A tyrosine on a β-strand, with aliphatic side chains beside it and charged loops beyond, marked the site that a nanobody (VHH) was designed to bind on a YokE-like PH domain-containing protein from Haloferax sulfurifontis.

Target: MPSEEVQFSTDETFKYGGDEYHVYVTNDRFILYMERGLVRSKDDVQSWNLENIEKTDFEERGTVRKKGVLRLEMSNNRAIDLKGGAEDTKTVYQNMMQFIQ

Starting nanobody: QVQLVESGGGSVQAGGSLRLSCAASGYIPGILSIAWFRQAPGKGDERVAVIIPVIGKTNYADSVKGRFTISQDNAKNTVYLQMNSLKPEDTALYYCASAESDDDVGEYSNWGQGTQVTVSS

Predicted complex (target, then binder):
Amino acid sequence: MPSEEVQFSTDETFKYGGDEYHVYVTNDRFILYMERGLVRSKDDVQSWNLENIEKTDFEERGTVRKKGVLRLEMSNNRAIDLKGGAEDTKTVYQNMMQFIQ
Amino acid sequence: QVQLVESGGGSVQAGGSLRLSCAASGYIPGILSIAWFRQAPGKGDERVAVIIPVIGKTNYADSVKGRFTISQDNAKNTVYLQMNSLKPEDTALYYCASAESDDDVGEYSNWGQGTQVTVSS
């Protein structure tokens, strides 16, 4: 824990699995955190090791209120899709490129 | 593996305070979150507080908000639960659990044995 530090985080939220999360990227992990008052399960925080992310893709959609989709492809053949505003999502994508190639 | 050991339980009068400790050992870098649960007689488990050490975020059950505070001491690999304004309904076995980072949604994978808290009227 002492050697792991947050490198990048978001004030805005992104949609994942029907819920909205803030993104935190550390030197080791990609973390989704939901800021809610109701605590029902472990869904309020989820994480993936950066070393298990094989590929990151970004797609922009729309013309006026553009949306972004960030896709993280994992080493176990699973994928994670984040959806948000195009510029905000692109910023996450650009920061991720520093960690995974 | 992560091992968790609780301490600090005991008996107090209503309105009193206790501080519980959850000492972690083993593979600490794998921990994503640490939570305090409680189980009262005849009731199911309730998660009362959670901390995500690396990002410093905390969350609480409505039943304990404003009265309980979860905190950490990374130098000691210990998480605390400060319990103030205790009520008889806070009487329960308190235990901590940790969740680890993985590519799937997981359950809490490591559990302590628990420490009893008894609040008398």

All structures, and every gain, loss or retention of binding, were computed rather than measured. Numbering is sequential along each chain and follows no antibody scheme. Initially, the nanobody's CDR2 covered that tyrosine, target Y33, while CDR1 and CDR3 met the strand around target S47. Mutations were always made in the nanobody, starting from the best design so far.

The first mutant combined I28->V in CDR1 with A99->Y and Y108->Q in CDR3. Only I28 had made steady contact, with target M1. Predicted affinity was about unchanged, and the starting design was retained. Y99 reached target K42, but the M1 contact and the salt bridge from framework R47 to target D44 disappeared, so gains and losses may have cancelled.

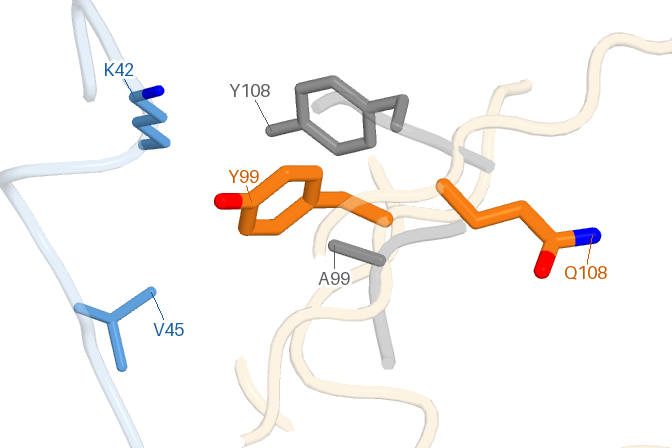
A99->Y and Y108->Q are shown with target K42 and V45 (old side chains gray, new ones orange, target residues blue). Only one of the repeated predictions is pictured each time, with dashes for its possible hydrogen bonds; the text follows the consensus of the predictions, so the two can differ.

Next, I55->Y in CDR2 accompanied S101->T and Y108->S in CDR3. I55 had rested against target Y24 and Y33, S101 had hydrogen-bonded to target S47 and N49, and Y108 had no steady partner. Predicted affinity was much lower. No reliable pose emerged, and the loss could not be assigned to one mutation.

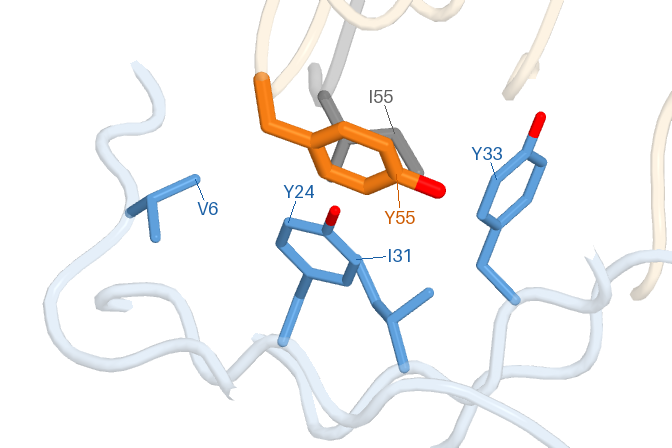
I55->Y is shown with target V6, Y24, I31 and Y33.

L32->F enlarged a CDR1 leucine lying across target V45, Q46 and S47. This gave far lower predicted affinity. The complex could not be modelled with confidence, possibly because the rigid ring did not fit against the strand.

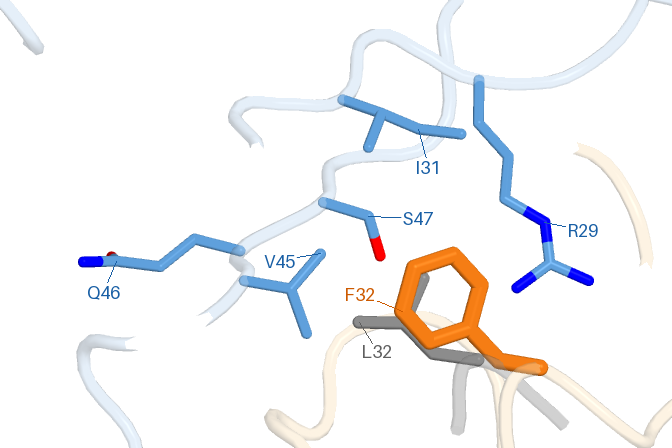
L32->F is shown with target V45, Q46 and S47.

I52->V shortened a CDR2 residue touching target Y33 and V45, while G106->A added a methyl group where CDR3 grazed target K42. Predicted affinity was higher, and both mutations were carried forward. V52 kept both partners, A106 also brushed target V45, and nanobody S101 gained a hydrogen bond to target R29. The loops may have settled better, though neither mutation was tested alone.

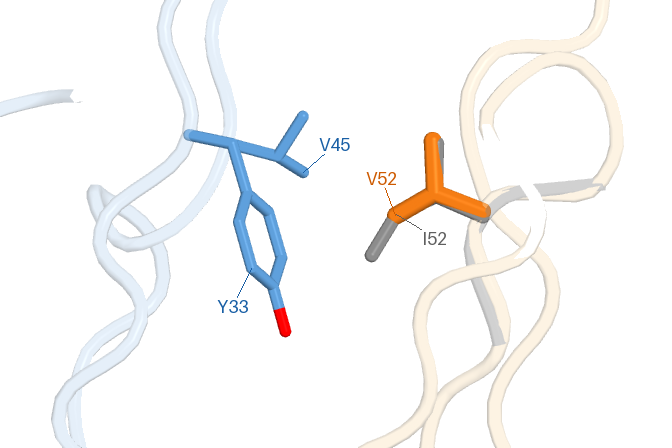
I52->V is shown with target Y33 and V45.

S101->D placed a carboxylate where the serine had hydrogen-bonded to target R29 and S47. The mutant had lower predicted affinity. Aspartate formed a salt bridge with R29 but merely lay against S47, suggesting that the charge pair did not repay the loss of the small hydroxyl's hydrogen bonds.

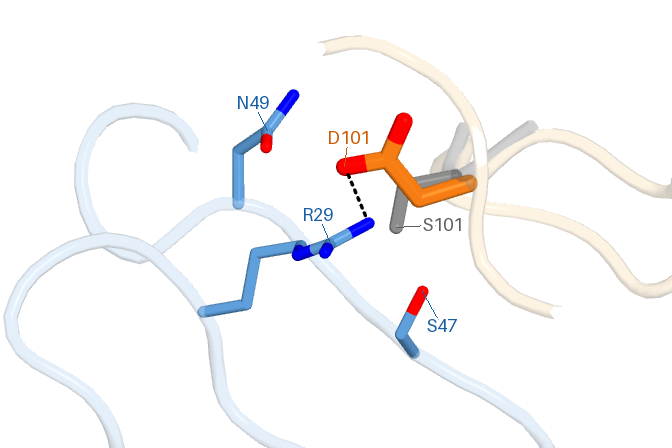
S101->D is shown with target R29, S47 and N49.

D104->G removed a CDR3 side chain from a position that only skimmed target S47 and W48. With higher predicted affinity, this became the best design so far. G104 formed a backbone-to-backbone hydrogen bond with S47, and neighbouring V105 settled against target D43 and Q46. Glycine's small size and flexibility probably let the loop approach the strand.

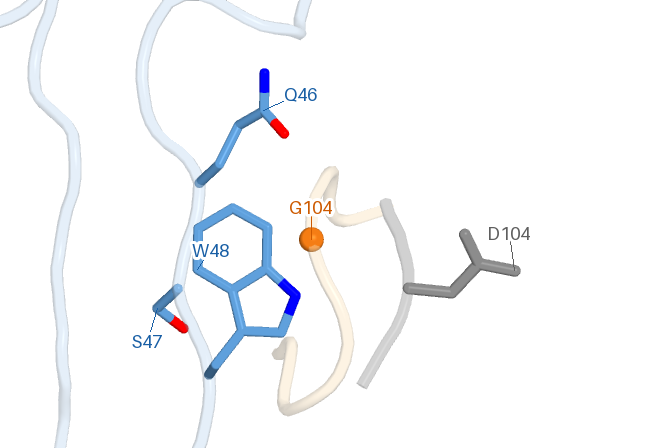
D104->G is shown with target Q46, S47 and W48.

I55->Y was then made alone, replacing an isoleucine now nestled among target V6, Y24, I31 and Y33. The result was much lower predicted affinity. Tyrosine retained only V6 and Y24, and nanobody V54 lost target T26, as though the ring were too large for this hydrophobic patch.

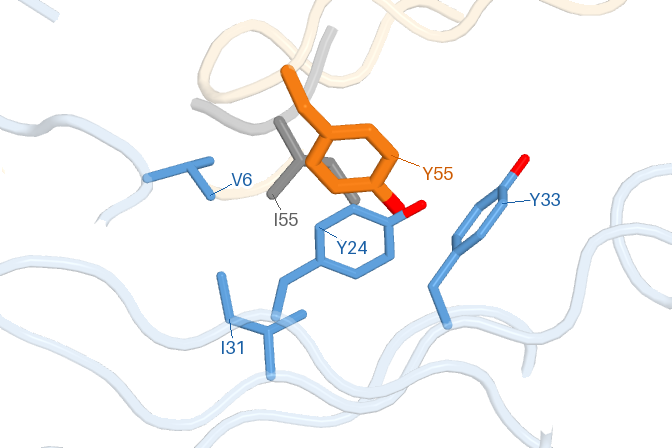
I55->Y is shown with target V6, Y24, I31 and Y33.

Another mutant joined V50->D and V54->Y to I55->Y, all in CDR2. V50 had contacted target L38, V54 target E4 and T26, and I55 the hydrophobic patch. Predicted affinity was far lower, and no dependable pose was found. I55->Y might have sufficed to cause this, leaving the other two effects unresolved.

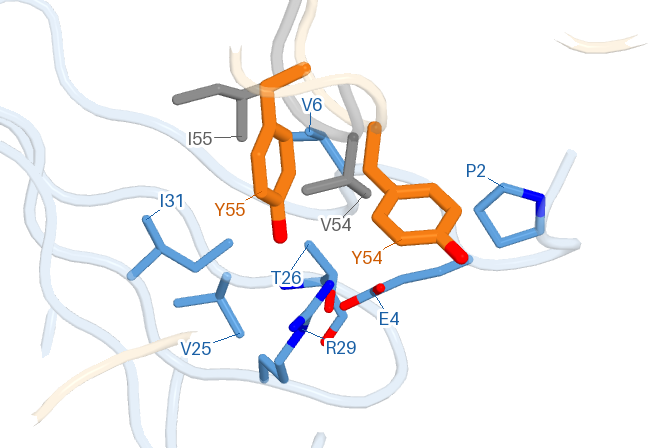
I55->Y and V54->Y are overlaid on the earlier design's pose with target E4, V6, T26 and I31.

P29->T in CDR1 was paired with D103->T in CDR3. The proline had grazed target P2 and R29, and the aspartate had formed a salt bridge with target R78. Predicted affinity hardly moved, and neither mutation was kept. T29 touched target M1 and T103 bonded backbone to backbone with target S47, perhaps offsetting the lost charge pair.

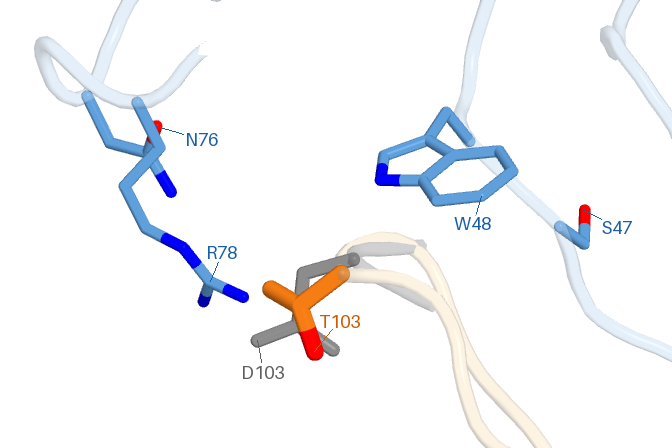
D103->T is shown with target S47, W48, N76 and R78.

I55->E introduced a charge at the position contacting target V6, Y24, I31 and Y33. Much lower predicted affinity followed, without a trustworthy pose. Burying a carboxylate among these uncharged side chains would probably cost it its hydration with little in return.

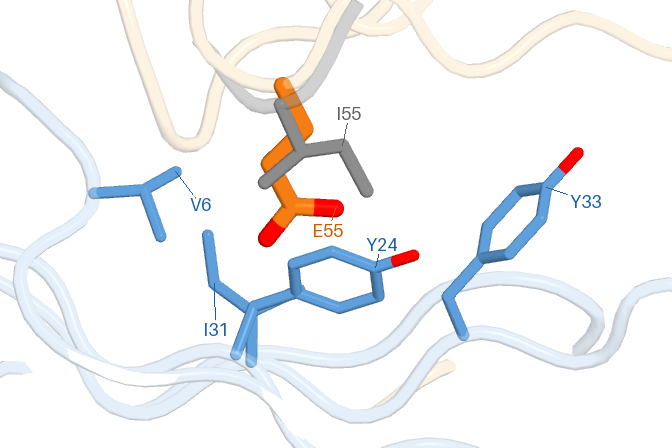
I55->E is overlaid on the earlier design's pose with target V6, Y24, I31 and Y33.

K57->M and V105->H were made together. K57, in CDR2, had lain along target Y24 and Y33 and paired with E35, while V105 had touched target K42, D43 and Q46. Predicted affinity was similar, so the best design so far stood. Methionine kept both tyrosines without the salt bridge, and a hydrogen bond from H105 to D43 may have compensated.

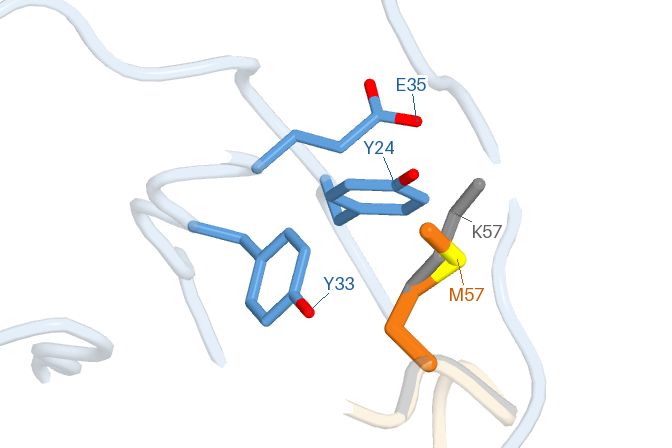
K57->M is shown with target Y24, Y33 and E35.

K57->D shortened the same lysine and reversed its charge beside target E35. Predicted affinity came out lower. Aspartate kept target Y33 but lost Y24 and probably repelled E35, while nearby nanobody T58 and N59 lost hydrogen bonds to the target.

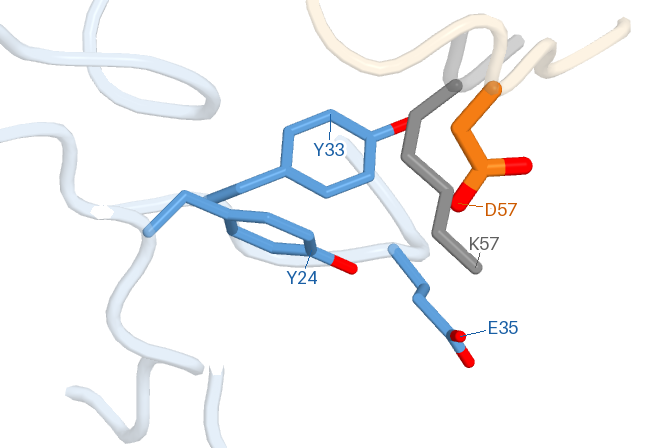
K57->D is shown with target Y24, Y33 and E35.

V105->N substituted an amide for the valine against target K42, D43 and Q46. It left predicted affinity essentially intact and was not adopted. Asparagine made no lasting contact, implying that the valine's packing had contributed little.

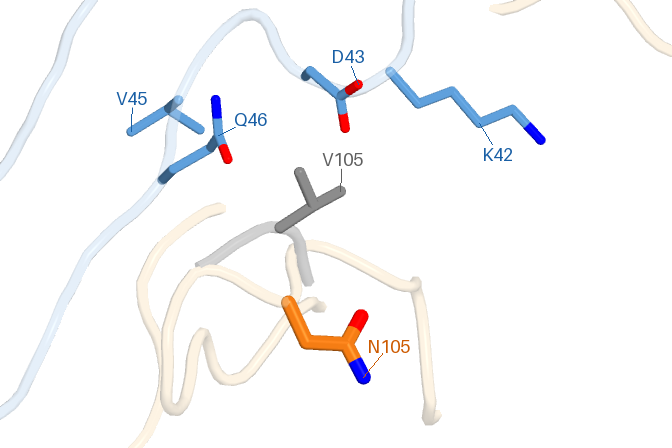
V105->N is shown with target K42, D43, V45 and Q46.

L32->P was combined with D102->E and D103->P in CDR3. L32 had covered target I31, V45 and S47, D102 had skimmed target S47 to N49, and D103 had paired with target R78. Predicted affinity was far lower. All three new residues made only glancing contacts, so lost leucine packing, the missing salt bridge and proline's backbone constraints could each have contributed.

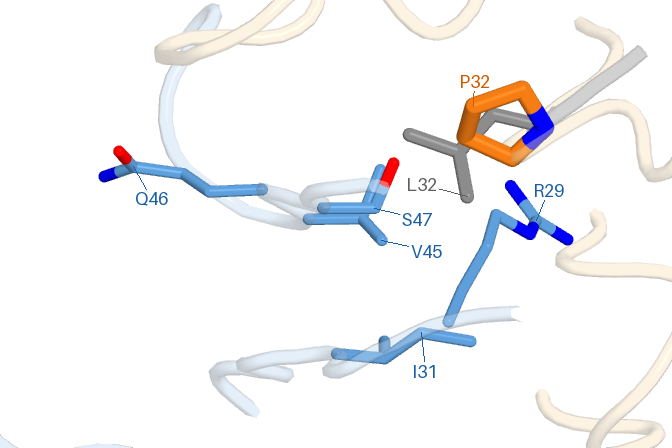
L32->P is shown with target R29, I31, V45 and S47.

I31->L in CDR1 came with I55->L and V105->R. The backbone of nanobody I31 had bonded to target R29, I55 had occupied the hydrophobic patch, and V105 had touched target K42, D43 and Q46. Predicted affinity was higher, and all three were kept. L31 preserved the backbone bond, L55 held target Y24, I31 and Y33, and R105 formed a salt bridge with D43. Nanobody G30 and K57 gained hydrogen bonds to target R29 and Y24, respectively. The added polar contacts plausibly helped, but no mutation was isolated.

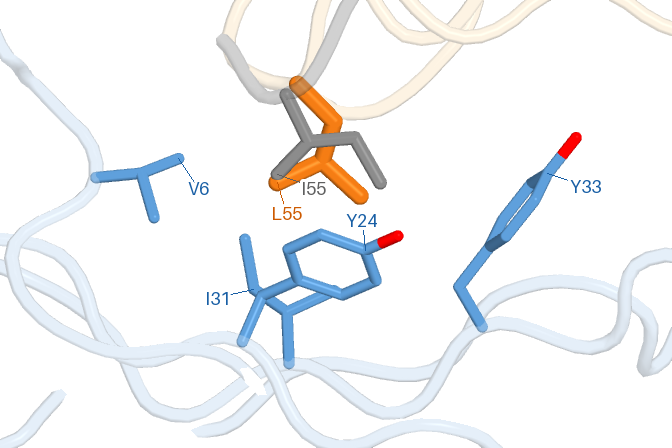
I55->L is shown with target V6, Y24, I31 and Y33.

Y27->R replaced a CDR1 tyrosine in faint contact with target M1. Predicted affinity stayed about level, and tyrosine was retained. Arginine found no steady partner, consistent with a peripheral position.

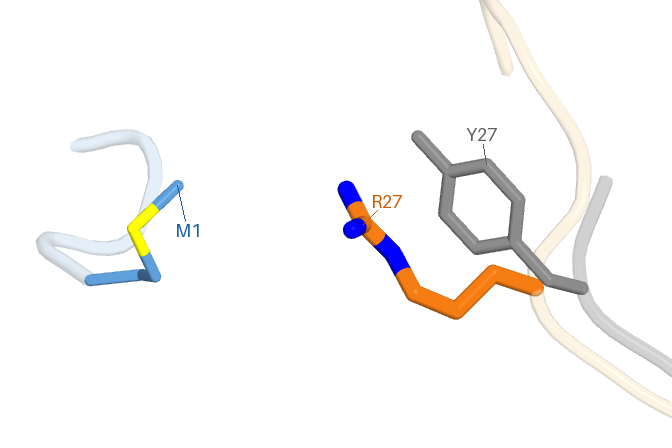
Y27->R is shown with target M1.

K57->W exchanged the lysine contacting target Y24, Y33 and E35 for an indole. Predicted affinity was much lower. Tryptophan kept both tyrosines and the hydrogen bond to Y24, but the salt bridge vanished and nanobody V52 lost Y33. Because uncharged methionine had been tolerated in a double mutant, bulk seemed a likelier cause than charge loss alone.

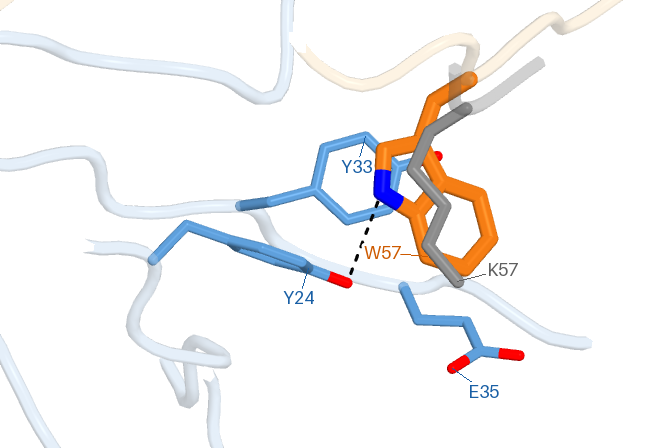
K57->W is shown with target Y24, Y33 and E35.

The best design overall carried I31->L, I52->V, I55->L, D104->G, V105->R and G106->A. Its interface was modelled confidently, and its predicted affinity was far higher than at the start.

Final nanobody: QVQLVESGGGSVQAGGSLRLSCAASGYIPGLLSIAWFRQAPGKGDERVAVIVPVLGKTNYADSVKGRFTISQDNAKNTVYLQMNSLKPEDTALYYCASAESDDGRAEYSNWGQGTQVTVSS

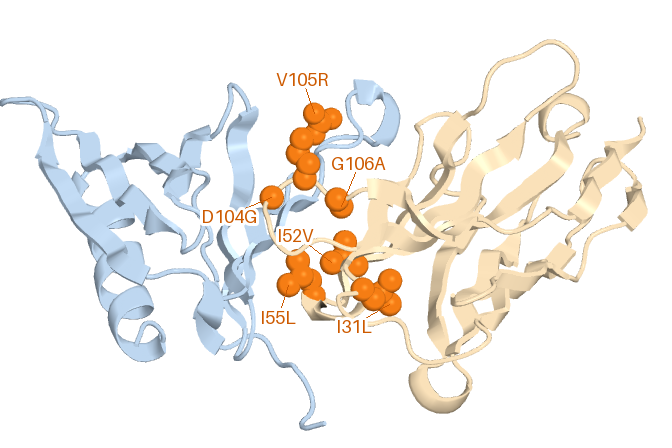
The final complex is shown with the target pale blue, the nanobody pale orange and the mutated side chains as orange spheres.

Overall, the predictions favored moderately sized aliphatic side chains at the centre of the interface: nanobody L32 on target V45 to S47, V52 against target Y33 and V45, and leucine or isoleucine at 55 among target Y24, I31 and Y33. Nanobody position 57 suited a long, flexible chain along the tyrosines, with lysine also reaching target E35.

Around this centre, the models favored backbone hydrogen bonds from CDR1 to target R29, and small residues, S101 and G104, bonding to the backbone of target S47. Salt bridges from nanobody R47, D103 and R105 to target D44, R78 and D43, respectively, completed the interface, although positions 103 and 105 tolerated neutral residues. The predictions argued against aromatic rings at nanobody positions 32, 55 and 57, acidic residues at 55, 57 and 101, and, less certainly, proline at 32 or 103.